The target is a GIY-YIG domain-containing protein from Paenibacillaceae, possibly a single domain of it.

Target sequence: MHRKKELIDHWLALYEHNALHFPPRGTMLDNKSVIQKMERHVANQNYSDSIYILRLLSQHGAIPIYIGRSNSPVSRWKSHLDRLIKGKGLYERWHEILLDANGYLKEDLDLIVILDTELTIPAIPMFPCTVGSIEYQLVSLASDAYPNTLLNHEGNRR

Starting minibinder, 87 residues: MTLEEAKELVKKEGIKLVAEKFKEDVVIHDKDIEVVPNLTGDKDLALFDVNAYDPKTGKKRRSLLVRVNLETGDIEILPKSDDPDDD

A model of the two together, with the target as the first chain:
Amino acid sequence: MHRKKELIDHWLALYEHNALHFPPRGTMLDNKSVIQKMERHVANQNYSDSIYILRLLSQHGAIPIYIGRSNSPVSRWKSHLDRLIKGKGLYERWHEILLDANGYLKEDLDLIVILDTELTIPAIPMFPCTVGSIEYQLVSLASDAYPNTLLNHEGNRR
Amino acid sequence: MTLEEAKELVKKEGIKLVAEKFKEDVVIHDKDIEVVPNLTGDKDLALFDVNAYDPKTGKKRRSLLVRVNLETGDIEILPKSDDPDDD
């Protein structure tokens, strides 16, 4: 549905300034660089929870490929990045899409990190702005708007 | 049941479910449960965003989406959408 894509795209545009860039395409994934950017982003901020959106950056625009929440986003992303490099289990698909055989990034990526204290507008009109509600909205919209690239577990999409 | 009855059930059962599944003591207050519109359109299903807190530190411990079937009283914690691990 065209409307669902418009809703998530417009909502994410509100937070473009929250985007933390990964190292360039064609370079090795440097976990420390990404994590240091996250640490600076959340440093000295008042928050109890967060939303994050991993995006694939291409000539066709920015595509959300993974959406989640955490009350400890730095710790959570340390785990995500470590498991992405190992490429096992459910992270096999992450590895296949994002890294080559040598661990080099196949795509340009960014990570939007939004603290709960920054959430003021829902993605779907009239929905609550709690972190759980926003995550539910975003996963639902993205699964319809970007079904072929979304990495989220399908059980949570329903 | 009514939506308000389901909210009370979620408060009570949410504490039990977190304690059993995660081996954690939590508190959930009325203000920590938010009704979320159900995008499936099924009027028998009520969806709640539930925030559970550590009673000793007051910090948020868990954030859960909980679904109640208003006809049967069945309650479930939905899988976390950002957990690609099988746990």

The target's site has a hydrophobic patch (I124, F127, P128, Y136) beside a helix beginning at V131, and a more polar region around R69, R76, E135 and N156. The binder meets it with strands, loops and an acidic tail. All structures and binding outcomes here are computed, not measured.

## Step 1: Positions 78 and 82

Changing L to M at position 78 and D to S at position 82 is predicted to be neutral. Binder M78 only grazes target R158, while S82 gives up a salt bridge to target R76 and a hydrogen bond to Y52. Relieving repulsion from target E135 may compensate. The starting design remains the running best.

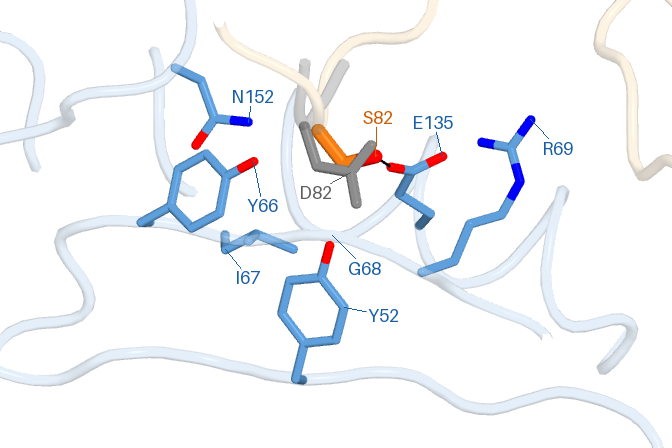
D to S at position 82 (old side chain gray, new orange), with target Y52, Y66 and E135 in blue. Dashes in these pictures mark polar contacts in a single prediction; a bond that most other predictions lack is treated as absent in the text.

## Step 2: Positions 61 and 82

R to L at position 61 with D to L at position 82 gives a large predicted loss. The binder can no longer be placed reliably. Leucine may suit the polar surroundings of position 82 less than aspartate or serine, but neither mutation is isolated.

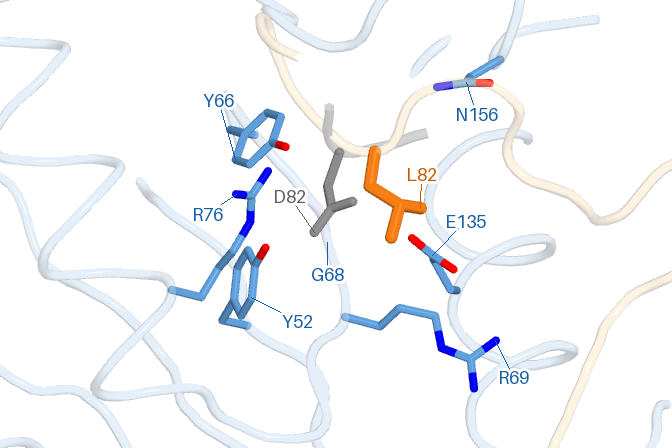
D to L at position 82, with target Y52, R76 and E135.

## Step 3: Positions 37 and 84

With P to H at position 37 and P to N at position 84, the modelled interface deteriorates sharply. The binder sits differently: H37 still meets target F127, but N84 loses proline's contact with target L90. Either proline may help shape its loop.

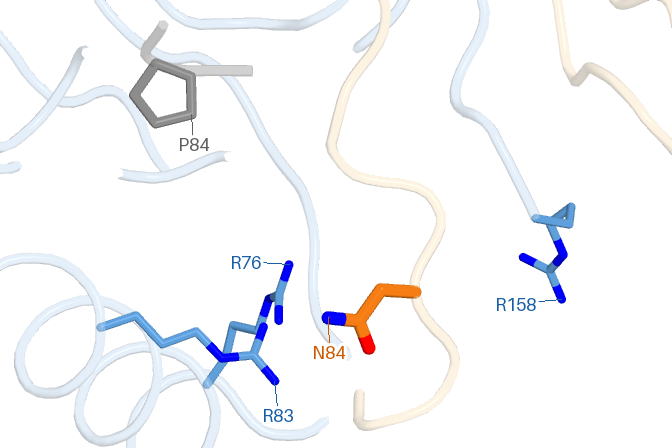
P to N at position 84, old binder overlaid on the new pose, with target R76, R83 and R158.

## Step 4: Position 47

L to I at position 47 lowers predicted affinity. Both side chains lie against target Y136, but binder D83 loses its salt bridge to target R76. Branching nearer the backbone may subtly alter the fit.

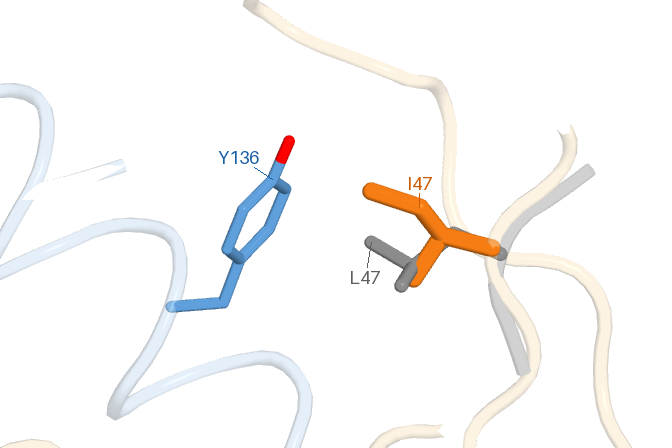
L to I at position 47, with target Y136.

## Step 5: Positions 49 and 85

Pairing D to P at position 49 with D to N at position 85 is predicted to be strongly deleterious. No dependable complex emerges. In the running best, binder D49 forms a salt bridge with target R69 and a hydrogen bond with T130, while binder D85 is peripheral. Proline cannot replace those bonds and probably distorts the strand.

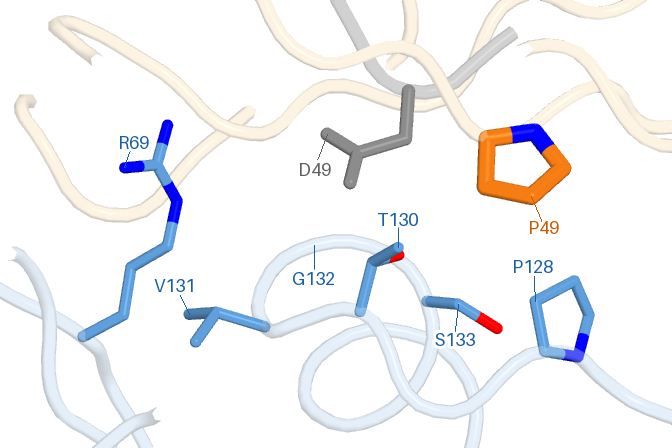
D to P at position 49, with target R69, T130 and G132.

## Step 6: Positions 80 and 84

K to S at position 80 with P to F at position 84 brings a large predicted gain. Binder S80 rests against target R69, removing a positive charge near R76. Position 84 trades target L90 for H153, G155 and N156. The binder shifts, and its K60 loses a salt bridge to target D49. Reduced repulsion and aromatic packing could each contribute. Both mutations enter the running best.

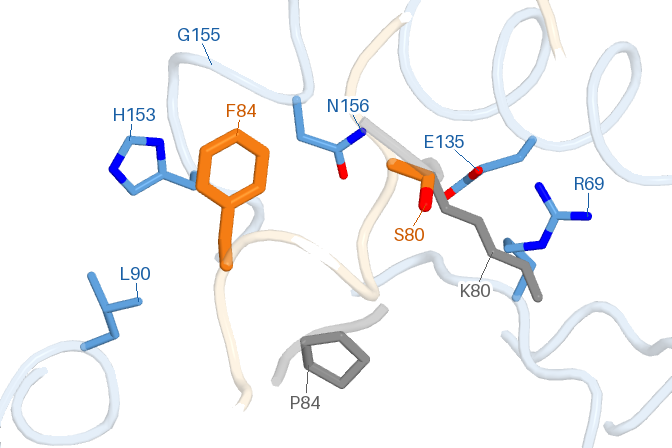
K to S at position 80 and P to F at position 84, old binder overlaid on the new pose, with target R69, H153 and N156.

## Step 7: Position 47

After L to G at position 47, predicted affinity is much lower. The binder's placement becomes uncertain. Glycine has no side chain to cover target Y136 and may also destabilize the strand.

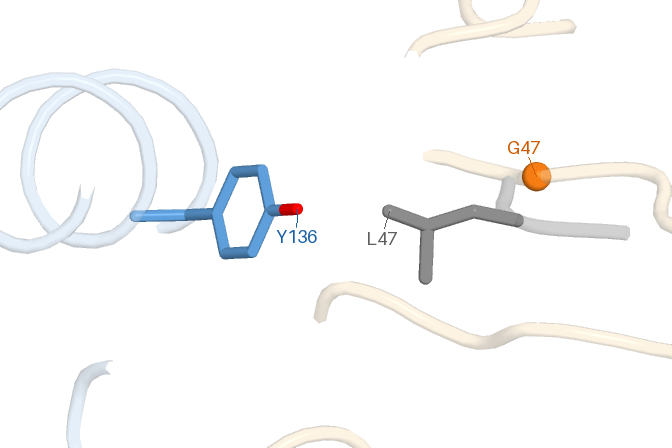
L to G at position 47, with target Y136.

## Step 8: Positions 40 and 87

T to L at position 40 plus D to Q at position 87 yields a predicted loss. Position 40 loses a faint contact with target Y136, and position 87 still brushes target R83. Binder S80 exchanges target R69 for a hydrogen bond to E135. These changes offer no clear explanation.

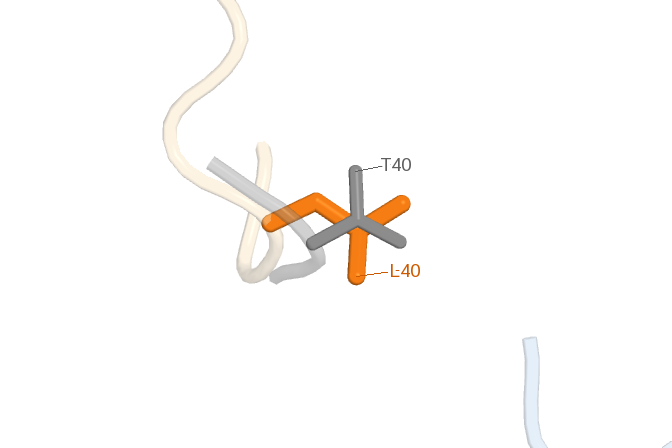
T to L at position 40, with no target residue near enough to draw.

## Step 9: Positions 39 and 84

The modelled interface deteriorates greatly with L to D at position 39 and F to P at position 84. No reliable arrangement is found. Binder L39 normally nestles among target I124, F127 and Y136, where a charge is probably costly, but the phenylalanine ring is removed too.

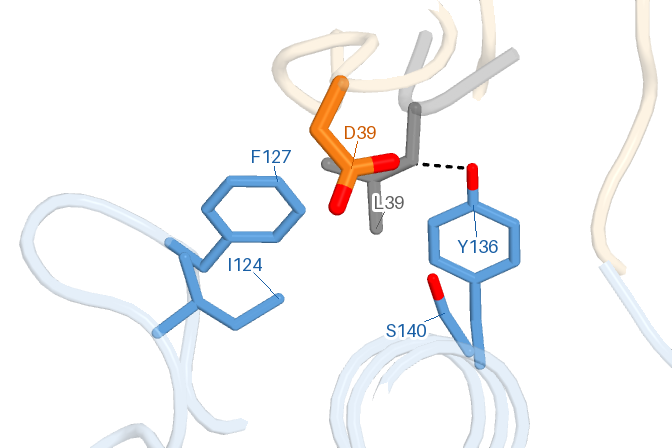
L to D at position 39, with target I124, F127 and Y136.

## Step 10: Positions 39 and 84 again

L to M at position 39 with F to W at position 84 causes a large predicted loss. Both keep their partners, and M39 adds target S140. However, binder S63 loses its hydrogen bond to target V131, and binder L78 leaves target Y136. Longer or bulkier side chains may disturb the wider fit.

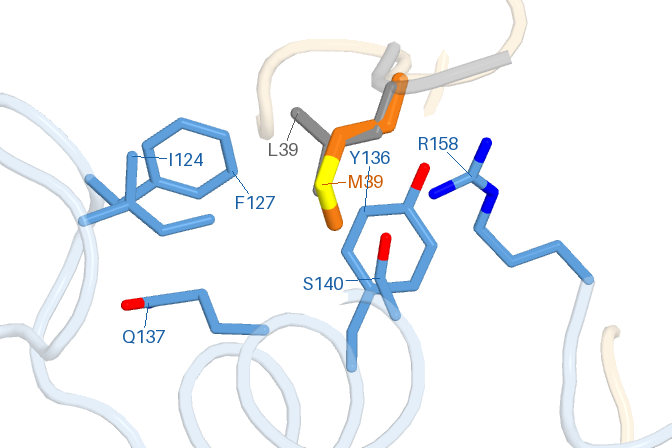
L to M at position 39, with target F127, Y136 and S140.

## Step 11: Positions 82 and 86

Combining D to S at position 82 with D to T at position 86 is predicted to be highly deleterious. Position 82 loses its salt bridge to target R76, and position 86 its backbone hydrogen bond to target R83. Since S82 is tolerated in step 1, the cost may reflect T86, the shifted pose, or losing both charges together.

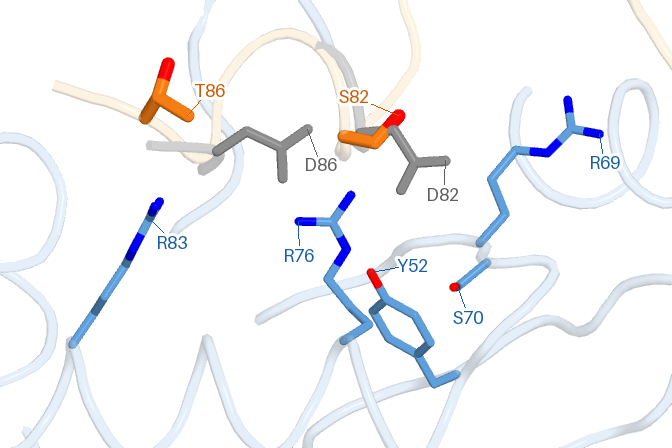
D to S at position 82 and D to T at position 86, with target R76 and R83.

## Step 12: Positions 49 and 86

Predicted affinity is far lower with D to E at position 49 and D to P at position 86. Binder E49 still hydrogen-bonds to target T130 but leaves P128, while binder P86 settles against target R76, S79 and R83. Binder S63 loses its hydrogen bonds to the target's V131 and G132 backbone, which may outweigh the added packing.

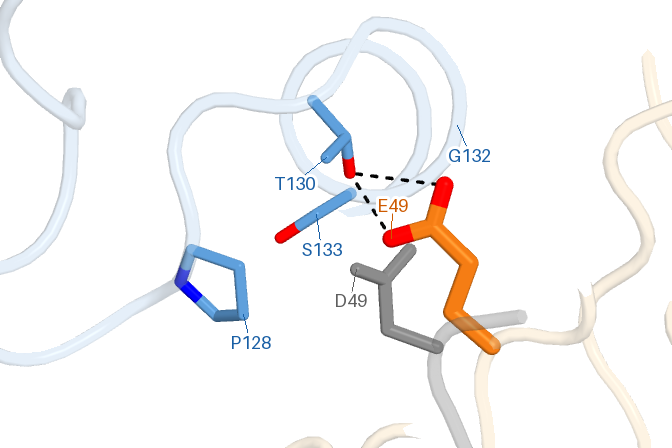
D to E at position 49, with target P128, T130 and G132.

## Step 13: Position 39

L to F at position 39 is predicted to be deleterious. The ring keeps target I124 and F127, but both the packing and the backbone hydrogen bond with Y136 disappear. Shape appears to matter here as well as hydrophobicity.

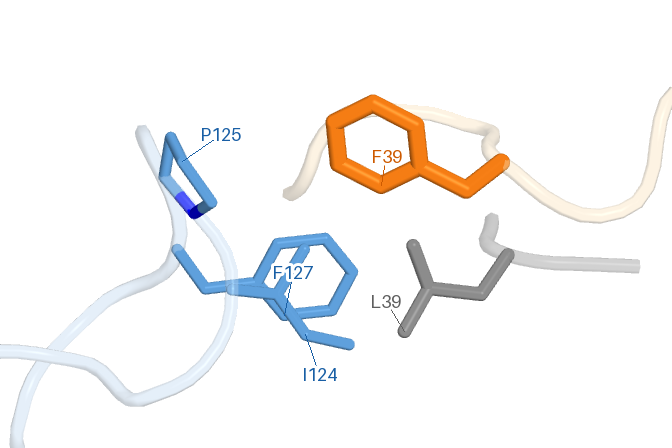
L to F at position 39, old binder overlaid on the new pose, with target I124, P125 and F127.

## Step 14: Position 37

P to R at position 37 produces a large predicted loss. Both residues touch target F127, so contacts do not explain it. Proline may hold the loop in shape, which would also fit step 3.

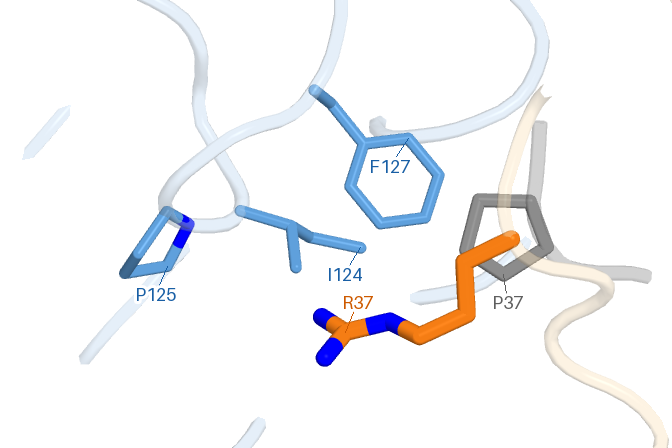
P to R at position 37, with target I124, P125 and F127.

## Step 15: Position 65

With L to I at position 65, the modelled interface improves. This strand residue keeps target G132 and exchanges Y136 for S133, although binder D85 loses a hydrogen bond to target Y91. Isoleucine favors strands and may fit better against these small helix residues. The mutation joins the running best.

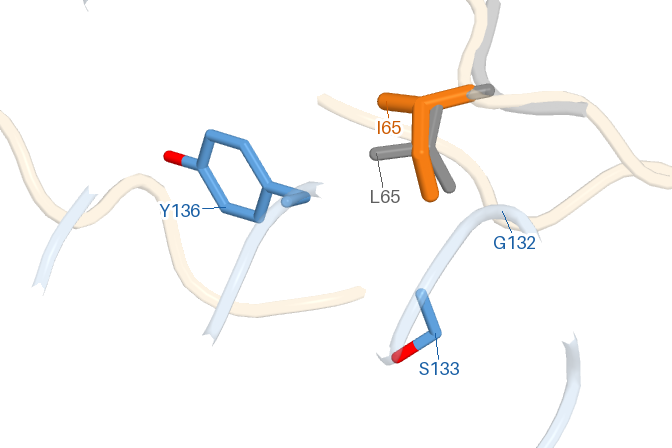
L to I at position 65, with target G132, S133 and Y136.

## Step 16: Positions 47 and 84

L to I at position 47 with F to E at position 84 lowers predicted affinity. Binder I47 stays on target Y136, while E84 swaps the ring's packing for a hydrogen bond to target Y66. Because I47 alone is unfavorable in step 4, glutamate's share is unclear.

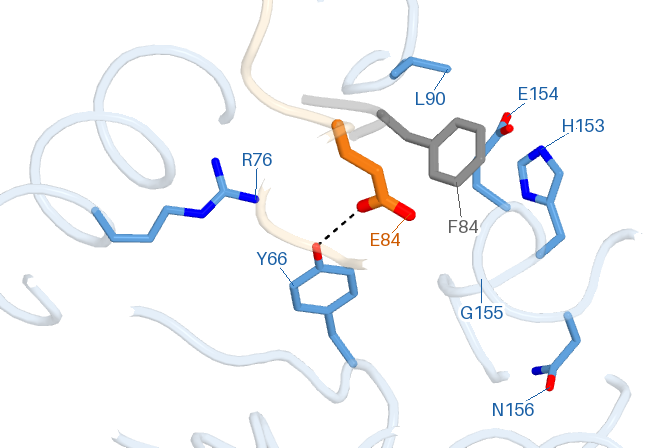
F to E at position 84, with target Y66, H153 and N156.

## Step 17: Position 78

L to M at position 78 leaves predicted affinity essentially unchanged. Either hydrophobic side chain reaches target Y136, and binder S81 loses a hydrogen bond to the target's R69 backbone without evident cost. The running best keeps leucine.

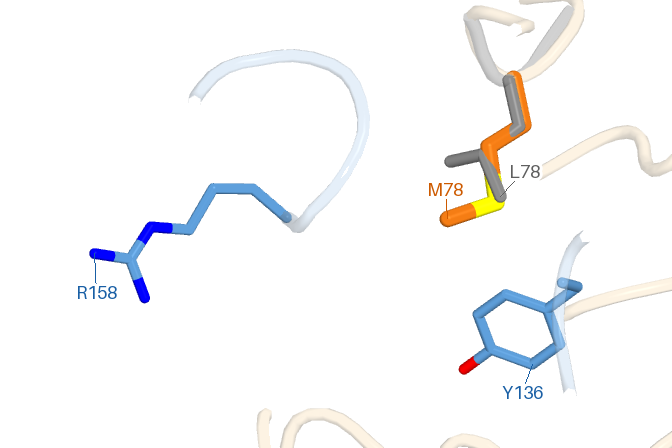
L to M at position 78, with target Y136 and R158.

## Step 18: Positions 75 and 78

I to V at position 75 with L to M at position 78 is predicted to be neutral. Position 75 makes no lasting target contact either way. M78 still meets target Y136, though binder N38 loses its hydrogen bond there. Neither mutation is kept.

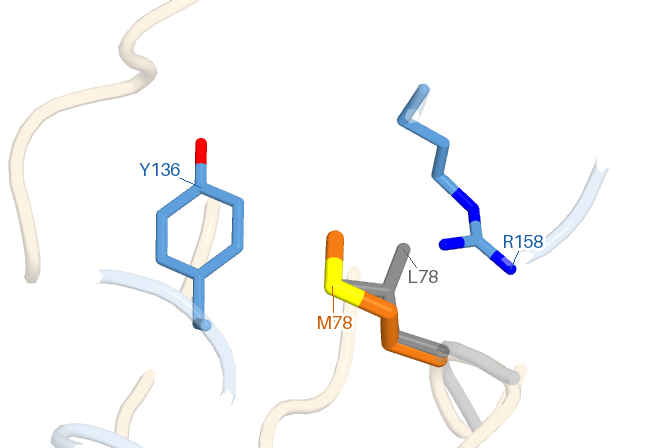
L to M at position 78, alongside target Y136 and R158.

## What the target favors

The overall best comes from step 15 and carries S80, F84 and I65, a large predicted gain over the start.

Final sequence: MTLEEAKELVKKEGIKLVAEKFKEDVVIHDKDIEVVPNLTGDKDLALFDVNAYDPKTGKKRRSLIVRVNLETGDIEILPSSDDFDDD

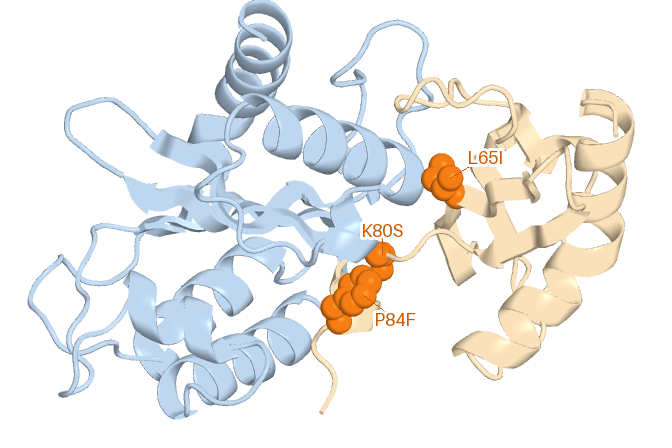
The final complex, target pale blue and binder pale orange, with mutated side chains as orange spheres.

At the target's hydrophobic patch, the predictions favor binder proline at 37 and leucines at 39 and 47. Near the start of the adjacent helix, they favor isoleucine at 65, along with binder D49 and S63 hydrogen-bonding to target T130 and the V131–G132 backbone, respectively. Binder position 78 accepts leucine or methionine.

In the binder's tail, the preferred combination is a small, uncharged serine at 80 and phenylalanine at 84, with aspartates at 82 and 85 facing target R76, though this rests on paired mutations. The predictions argue against charge or extra bulk at 39, glycine or isoleucine at 47, replacing proline at 37, and probably proline in the strand at 49.